User: A loop glutamine of bacterial polynucleotide kinase sits between the heavy chain (HC) and light chain (LC) of this antibody Fv, touched by both.

Target: MTVAEEIVIFDIDGTLADVSERIHHVKKKPRDWNAFFAGMAQDKAIHSMVRLCNVLHASGIRIILCSGRSEEHRDETVKWLSEKGVRYHDLLLRKDQDRRSDTVVKREMLAAIDKSLILFVVEDRSRVVEMWRSEGLVCLQCAPGEF

Starting Fv: VH: EVQLVESGGGLIQPGGSLRLSCVVSGFTVSSYWMSWIRQAPGKGLEWVSVISRTGSADYADSVKGRFTISRDSSQNTLYLQMNSLRAEDTAVYYCARVSSYFDAWGQGTLVTVSS VL: DIQMTQSPSPLSASVGDRVTITCQASQDINKYLNWYQQKPGKAPKLLIHDASTLQAGVPSRFSGSGSGTDFTFTISSLQPEDIATYYCQQAIITPFTFGGGTKVEIK

Modelled complex:
């Protein structure tokens, strides 16, 4: 059996999941991250990105989801991914009680992945896109995710 | 009024086991992250363990594999099961409610591990 | 693990003095730094969270500032009831860690 060694990394919030109904919780001051994460189950899928992810998966590419969501939301996240038909191999989440920036957390996730196998990353937030590119990766910014 | 009351401390020999209880009132134990913090006599504060609202737990390296945090919502009680106790586990043990900080503390219960 | 270094320890001051305690983190903790007061024989009490936000009911003579790695806790005019040990604590990631404490005494 030949296993494809090539990898594509996808973010979830703002990339696969439409966060438009809950983004207001974190655009206001003070930011309410608890309310932001409480609405995850009601998100619509971003159809174009889910279709891209699934086409890549079907072609034999390893799909790793790297998300700033905390581990306590794993079951809800897996349920949402299943309901929306997202195909993936790995789901990497933020450790509970880890309040470091997404760039720090995702850089740690990257350290466990062979960078030479990564074709590209799909991401929406500009600061995180800059981080992926600073690591020498091709990063496709799929939306103006300024949050 | 929010209250946390620890109990179950006492004198125990090295290698022994002890279970601490923290009965809470004014809130539901499963609605908050809950933590144990300890303080050795004359020393500073040391975080021991935390349990999430969904029941997942994390531990300080010094107690990992020996201590287990748990709760019972029907009794509104947080627990710390302490096994394979060592002299360096001697401390006052506090339970605390967790938000972004430890916003409510019990008065503590003393555990002494001595031959 | 994030090391928290407090200074000074101990600290002696007169009633009415401005008291300053510093806390240094071994790595960036953003604003996620809390200050606790512990009087002898009592549980710690939260005074300040998120570097500078005063907990409800805490006297205005207490204040905090800083971000990143360097933080300051200030008592603007020391009162006799402020005799206690003060601890900083980082809340950015587990394991949560405390500074070594600063015992404040009256001269």
């Amino acid at each position: 059996m030949t296993v494809a060694e090539e990898i594509v990394i996808f973010d979830i919030d703002g990339t696969l999941a439409d966060v438009s109904e809950r983004i207001h919780h974190v655009k206001k001051k003070p930011r309410d991250w608890n309310a932001f994460f409480a609405g995850m189950a009601q998100d619509k899928a971003i159809h174009s990105m889910v279709r891209l992810c699934n086409v890549l998966h079907a072609s034999g590419i390893r799909i790793i989801l790297c998300s700033g969501r905390s581990e306590e939301h794993r079951d809800e996240t897996v349920k949402w991914l299943s309901e929306k038909g997202v195909r993936y191999h790995d789901l990497l989440l933020r450790k509970d009680q880890d309040r470091r920036s997404d760039t720090v957390v995702k850089r740690e996730m990257l350290a466990a992945i062979d960078k030479s196998l990564i074709l590209f990353v799909v991401e929406d937030r500009s600061r995180v896109v800059e981080m992926w590119r600073s690591e020498g990766l091709v990063c496709l910014q799929c939306a103006p995710g300024e949050f | 009024e929010v209250q946390l009351v620890e109990s179950g401390g006492g004198l125990i020999q090295p290698g022994g086991s002890l279970r601490l209880s923290c009965v809470v009132s004014g809130f539901t134990v499963s609605s908050y992250w809950m933590s144990w913090i300890r303080q050795a006599p004359g020393k500073g504060l040391e975080w021991v363990s935390v349990i999430s609202r969904t029941g997942s737990a994390d531990y300080a390296d010094s107690v990992k594999g020996r201590f287990t945090i748990s709760r019972d919502s029907s009794q509104n009680t947080l627990y710390l099961q302490m096994n394979s106790l060592r002299a360096e586990d001697t401390a006052v043990y506090y339970c605390a409610r967790v938000s972004s900080y430890f916003d409510a503390w019990g008065q503590g219960t003393l555990v002494t591990v001595s031959s | 693990d994030i090391q928290m270094t407090q200074s000074p320890s101990p600290l002696s001051a007169s009633v009415g003095d401005r008291v300053t305690i510093t806390c240094q983190a071994s790595q960036d903790i953003n604003k996620y730094l809390n200050w606790y007061q512990q009087k002898p024989g009592k549980a710690p009490k939260l005074l300040i969270h998120d570097a500078s936000t005063l907990q409800a009911g805490v006297p205005s003579r207490f204040s905090g500032s800083g971000s990143g790695t360097d933080f300051t806790f200030t008592i603007s005019s020391l009162q006799p009831e402020d005799i206690a040990t003060y601890y900083c604590q980082q809340a950015i990631i587990t394991p949560f860690t405390f500074g070594g404490g600063t015992k404040v005494e009256i001269k």

How should I read the variants?

Advisor: All structures and affinity changes here come from computation, with no laboratory measurement. Each variant is compared with the incumbent, the best design so far. Numbering runs sequentially along each chain, and residues without HC or LC belong to the target. That glutamine is Gln97.

User: What happens with HC Ser100Trp and LC Tyr32Phe/Ile93Phe/Phe96Tyr?

Advisor: HC Ser100 grazes Arg99 and LC Tyr32 rests against it, while LC Ile93 lies on Asp98 and Arg100, and LC Phe96 on Gln97. Predicted affinity decreases. HC Trp100 reaches Gln97 and Arg99, and LC Tyr96 hydrogen-bonds to Gln97, but backbone bonds from LC Ala91 to Arg99 and LC Thr94 to Gln97 vanish. The added bulk may displace the target loop.

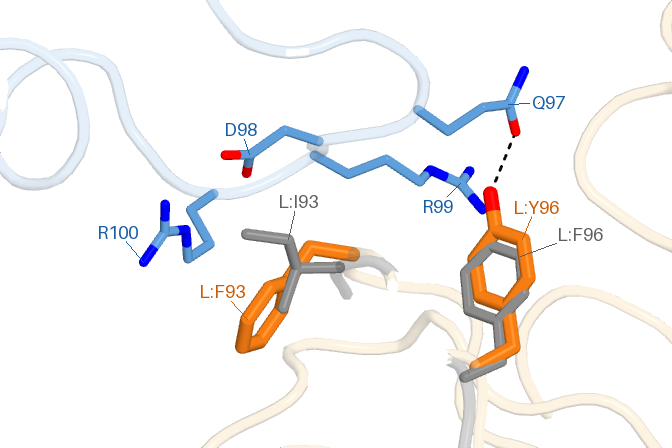
LC Ile93Phe/Phe96Tyr beside Gln97, Asp98, Arg99 and Arg100, with old side chains gray, new ones orange and target residues blue. Dashes in these pictures mark polar contacts in a single prediction; the text goes by what most predictions agree on, which may be fewer bonds.

User: And HC Ser56Arg?

Advisor: This CDR-H2 serine hydrogen-bonds to Asp96. Predicted affinity increases, making the variant the incumbent. The arginine forms salt bridges with Glu71 and Asp96, so a long, positive side chain appears to suit this acidic patch. Elsewhere, HC Ser100 gains hydrogen bonding to Arg99, and LC Thr94 loses its backbone bond to Gln97.

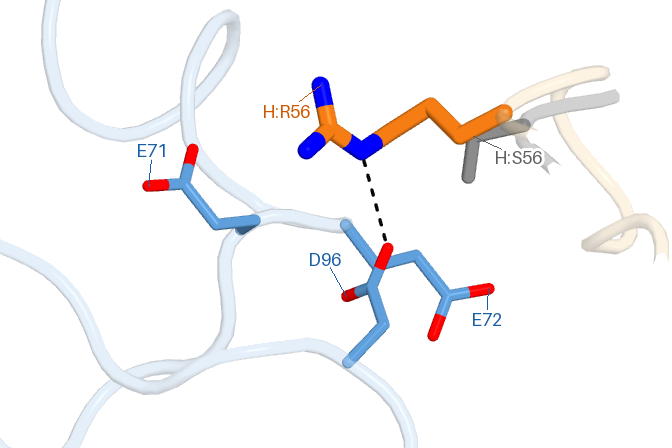
HC Ser56Arg with Glu71, Glu72 and Asp96.

User: What about HC Asp58Asn?

Advisor: The aspartate makes a salt bridge with Lys95. Predicted affinity is essentially unchanged, and the incumbent stays. The asparagine has no stable contact, and LC Thr94 also lets go of Lys95, suggesting that this lysine contributes little.

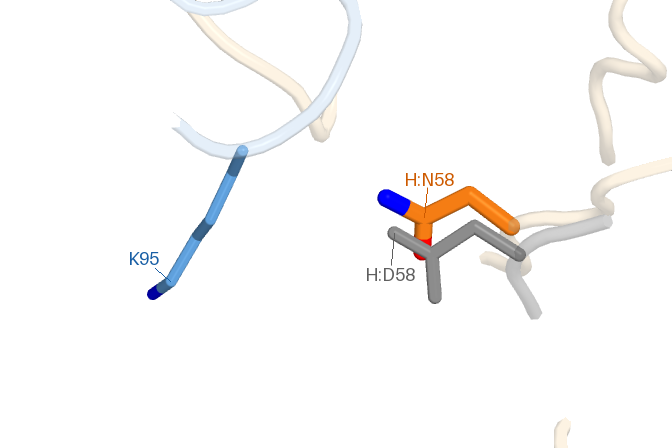
HC Asp58Asn near Lys95.

User: How does HC Trp33His with LC Tyr32Gln/Ala91Ile/Thr94Ser fare?

Advisor: HC Trp33 covers Glu72, Asp96 and Gln97. LC Tyr32 leans on Arg99, LC Ala91 binds it through the backbone, and LC Thr94 hydrogen-bonds to Lys95. The combination is expected to reduce affinity. The histidine hydrogen-bonds to Gln97 and the LC positions keep their partners, but HC Arg56 loses its salt bridges. That loss may explain the decline, though no single substitution can be blamed.

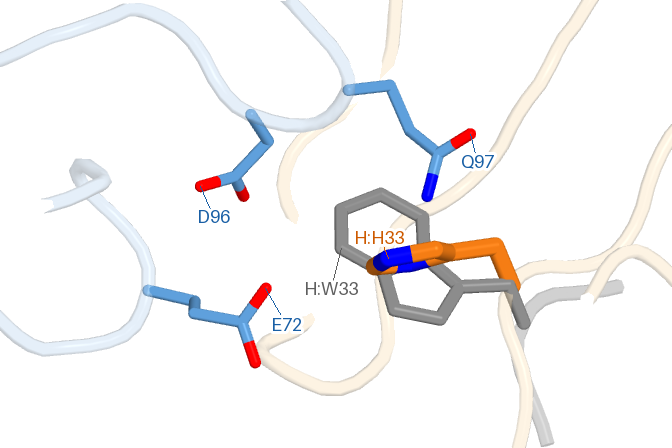
HC Trp33His with Glu72, Asp96 and Gln97.

User: What does LC Ile92Thr do?

Advisor: This CDR-L3 isoleucine lies against Arg99 and Arg100 and shares a backbone hydrogen bond with Arg99. Predicted affinity is lower. Threonine keeps these contacts, although HC Trp33 leaves Glu72 and HC Ser100 stops bonding to Arg99. A smaller, more polar side chain probably covers the arginines' hydrocarbon stems less well.

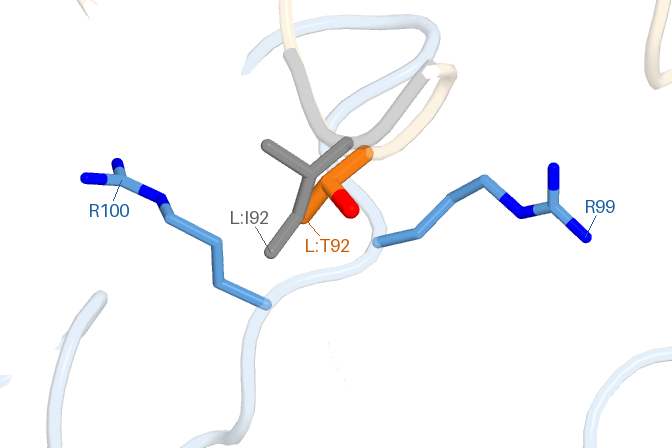
LC Ile92Thr against Arg99 and Arg100.

User: And HC Arg53Asp/Ser100Ala with LC Ala91Phe/Ile92Glu?

Advisor: HC Arg53 forms a salt bridge with Glu72. The other three hydrogen-bond to Arg99, with LC Ile92 also touching Arg100. Predicted affinity decreases sharply, and no reliable binding arrangement emerges. Plausibly, the aspartate repels Glu72, the phenylalanine crowds the loop or the glutamate removes hydrophobic cover, but there are no dependable contacts to check.

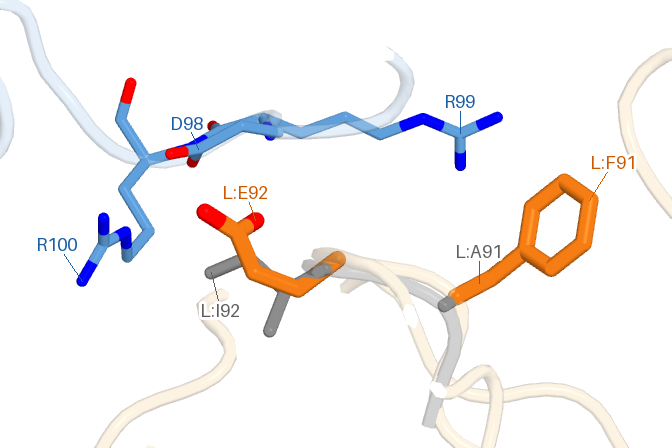
LC Ala91Phe/Ile92Glu laid onto the earlier design's pose, near Asp98, Arg99 and Arg100.

User: What comes of HC Arg53Asn/Ser99Arg with LC Tyr32His/Thr94Val?

Advisor: HC Arg53 pairs with Glu72, HC Ser99 brushes Arg99, LC Tyr32 rests on that arginine, and LC Thr94 bonds to Lys95. Predicted affinity is far lower, again without a trustworthy pose. A new arginine beside Arg99 could be repulsive. This variant and the previous one both remove HC Arg53, which is suggestive but does not isolate it.

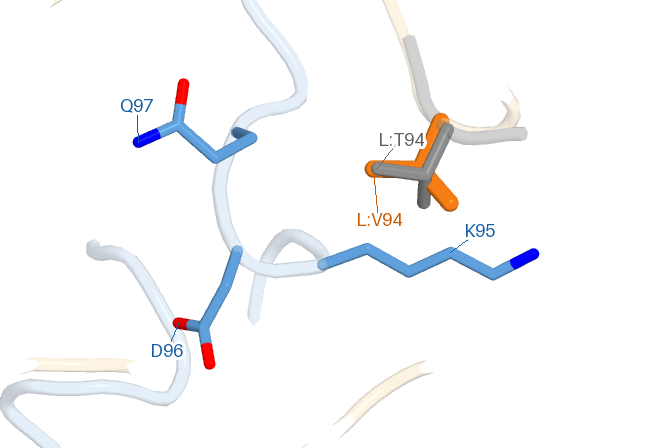
LC Thr94Val with Lys95, Asp96 and Gln97.

User: How about HC Asp58Asn/Val98Asp with LC Ser52Thr?

Advisor: HC Asp58 pairs with Lys95, while HC Val98 and LC Ser52 make no lasting contact. These substitutions are expected to enhance affinity, and all are carried forward. The bonds to Lys95 disappear, HC Asp98 in CDR-H3 hydrogen-bonds to Gln97, and LC Thr52 stays clear of the target. Since HC Asp58Asn alone is neutral, the new aspartate is the likeliest contributor, though it is not tested separately.

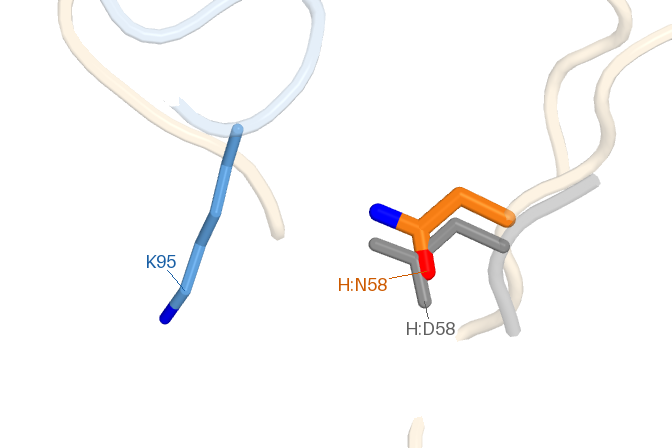
HC Asp58Asn shown with Lys95.

User: What does HC Ser100Ala do alone?

Advisor: In the current incumbent, this serine only skims Arg99. Predicted affinity holds about level, so the substitution is not adopted. Alanine makes the same glancing contact, implying that the hydroxyl is dispensable.

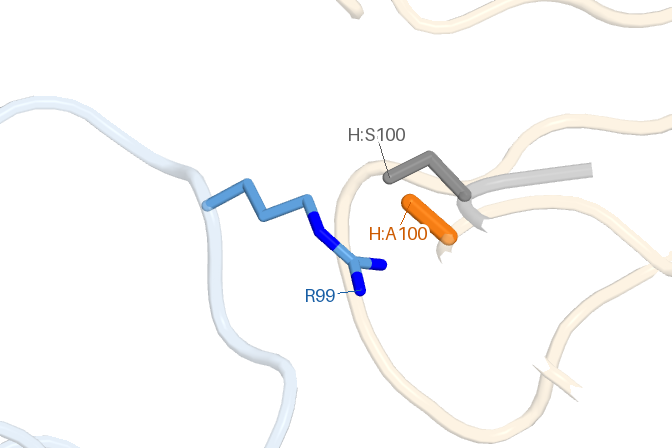
HC Ser100Ala beside Arg99.

User: And HC Trp33Ser/Ser100Ala with LC Ile29Val/Lys31Asp?

Advisor: HC Trp33 spans Glu72, Asp96 and Gln97, HC Ser100 skims Arg99, and neither CDR-L1 residue has a steady contact. Predicted affinity is higher, and this becomes the incumbent. HC Ser33 has no stable partner, but HC Arg56 now lies against Glu72 and Asp96, and HC Asn58 hydrogen-bonds to Gln97. HC Arg53 gives up Glu72 and bonds to Asn34, while HC Asp98 releases Gln97.

Removing the large ring may let CDR-H2 settle closer, and LC Asp31 may complement the target's arginines from a distance. The variant cannot separate these effects.

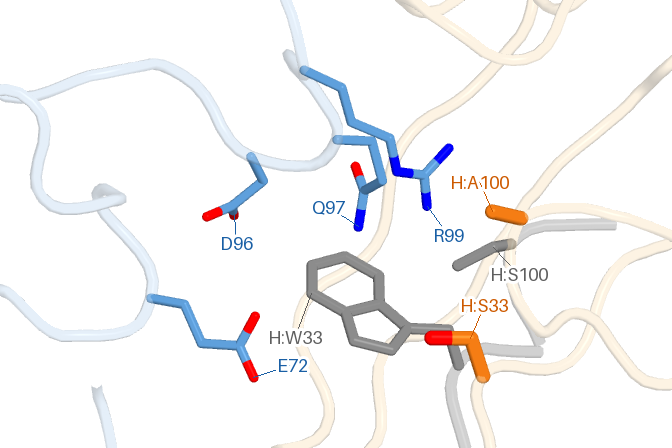
HC Trp33Ser/Ser100Ala with Glu72, Asp96, Gln97 and Arg99.

User: What about LC Thr94Leu?

Advisor: The threonine now touches Gln97 and bonds to it backbone to backbone. Predicted affinity barely moves, and the incumbent stands. Leucine still touches Gln97 but lacks the bond. HC Asn58 switches to Asp96, and HC Val50 and LC Phe96 lose contact with Gln97. The site seems to tolerate this rearrangement.

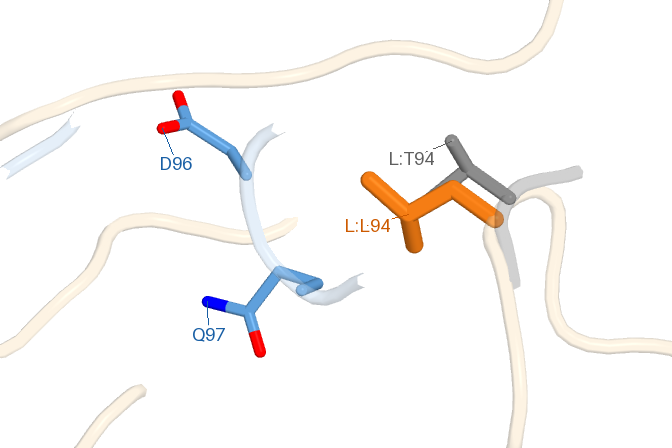
LC Thr94Leu near Asp96 and Gln97.

User: How does LC Ile92Gln compare?

Advisor: The isoleucine still covers Arg99 and Arg100. This substitution is expected to reduce affinity. Glutamine keeps the backbone bond to Arg99 but nestles only against Arg100. HC Arg56 leaves Glu72 and LC Thr94 loses its backbone bond to Gln97, although HC Arg53 regains its salt bridge. As with threonine, a polar side chain appears to be a poorer cover for the arginine stems.

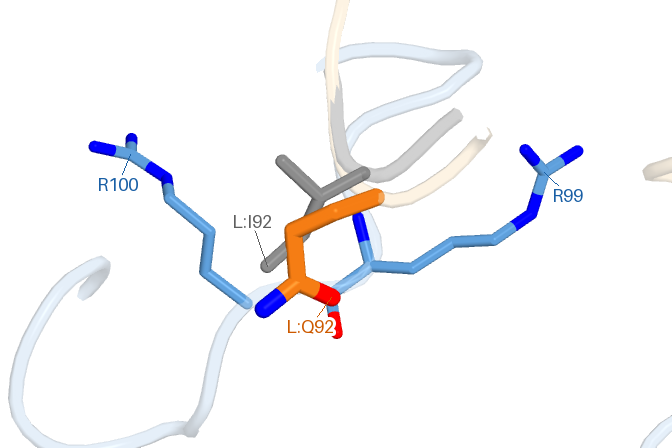
LC Ile92Gln with Arg99 and Arg100.

User: And HC Ser52Phe/Ala100Val with LC Phe96Thr?

Advisor: HC Ser52 lightly touches Glu72 and Gln97, HC Ala100 grazes Arg99, and LC Phe96 supports Gln97. Predicted affinity decreases. HC Phe52 spreads over Glu72, Asp96 and Gln97, and HC Val100 meets Arg99. However, LC Thr96 has no steady contact, HC Val50 leaves Gln97, and HC Arg56 no longer lies against Asp96. The added contacts may not repay the disturbance around Gln97.

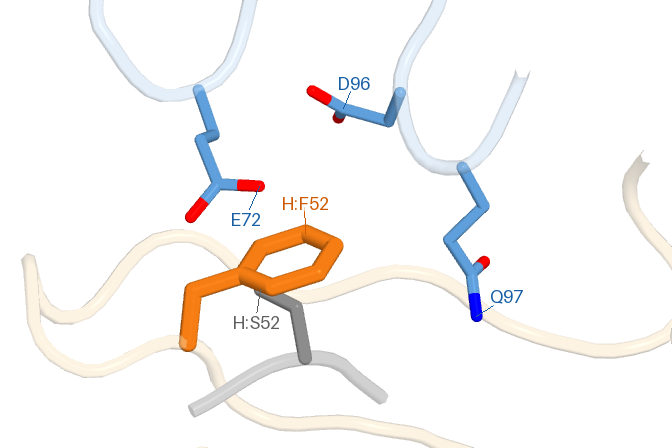
HC Ser52Phe with Glu72, Asp96 and Gln97.

User: What happens with HC Ser52Tyr and LC Ala91Pro/Phe96Leu?

Advisor: HC Ser52 skirts Glu72 and Gln97, the LC Ala91 backbone binds Arg99, and LC Phe96 rests on Gln97. Predicted affinity is much lower. The tyrosine touches Asp96 and bonds to Gln97, and both LC positions keep their contacts. HC Asp98 regains Gln97, but HC Val50 and HC Asn58 lose it, and HC Arg56 leaves Glu72. The ring may crowd CDR-H2 and proline may strain CDR-L3, but the contacts do not explain so large a drop.

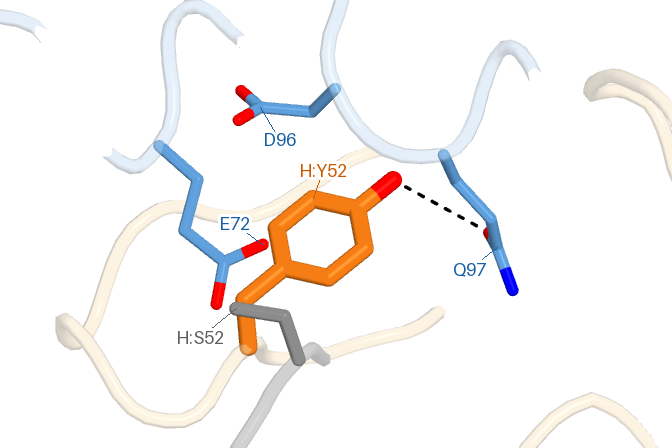
HC Ser52Tyr beside Glu72, Asp96 and Gln97.

User: And HC Val50Ile/Arg53Thr/Asn58Thr with LC Phe96Gly?

Advisor: HC Val50 and LC Phe96 press on Gln97, HC Asn58 hydrogen-bonds to it, and HC Arg53 bonds to Asn34. Predicted affinity decreases. HC Ile50 and HC Thr58 preserve their contacts, but HC Thr53 only brushes Glu72, and both LC Gly96 and LC Thr94 lose hold of Gln97. Removing the ring probably leaves the glutamine less supported, though the lost Asn34 bond may also matter.

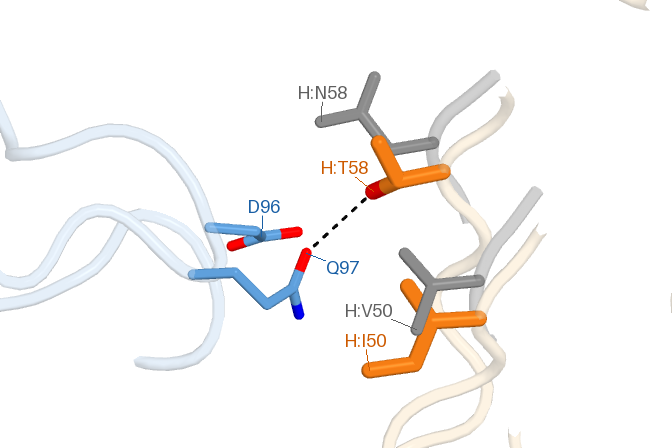
HC Val50Ile/Asn58Thr with Asp96 and Gln97.

User: Which design is best overall?

Advisor: It is the incumbent carrying HC Trp33Ser/Ser56Arg/Asp58Asn/Val98Asp/Ser100Ala and LC Ile29Val/Lys31Asp/Ser52Thr. Its predicted affinity is far higher than the starting design's, with moderate confidence in the modelled interface.

Final Fv: VH: EVQLVESGGGLIQPGGSLRLSCVVSGFTVSSYSMSWIRQAPGKGLEWVSVISRTGRANYADSVKGRFTISRDSSQNTLYLQMNSLRAEDTAVYYCARDSAYFDAWGQGTLVTVSS VL: DIQMTQSPSPLSASVGDRVTITCQASQDVNDYLNWYQQKPGKAPKLLIHDATTLQAGVPSRFSGSGSGTDFTFTISSLQPEDIATYYCQQAIITPFTFGGGTKVEIK

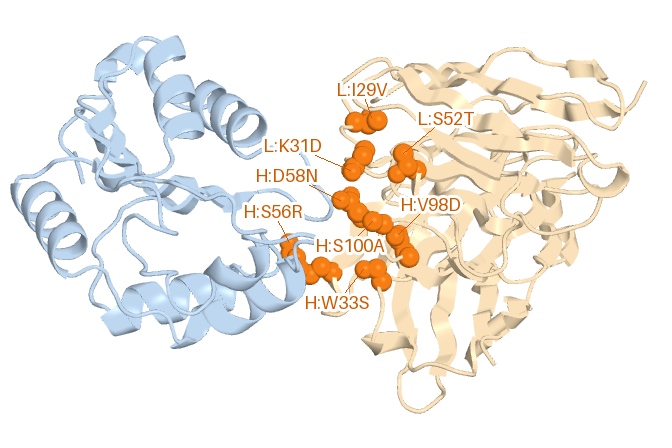
The whole final complex, with the target pale blue, the binder pale orange and side chains that differ from the start as orange spheres.

User: So what does this target want from a binder?

Advisor: The predictions favor arginine at HC position 56 against the acidic patch of Glu71, Glu72 and Asp96, and hydrophobic isoleucine at LC position 92 across Arg99 and Arg100. Single substitutions support both choices. LC Tyr32, LC Ile93 and the CDR-L3 backbone complete the hold on that loop. Gln97 sits among the nonpolar HC Val50 and LC Phe96, with hydrogen bonds from HC Asn58 and the LC Thr94 backbone.

Evidence from combined substitutions is less certain, but it favors small residues at HC positions 33 and 52 and LC position 91, and keeping HC Arg53 and LC Phe96. The Lys95 salt bridge and the HC Ser100 hydroxyl appear dispensable, and LC position 94 accepts leucine. The predictions argue against polar replacements for LC Ile92 and, more tentatively, against new bulky rings around Gln97, even when they add contacts.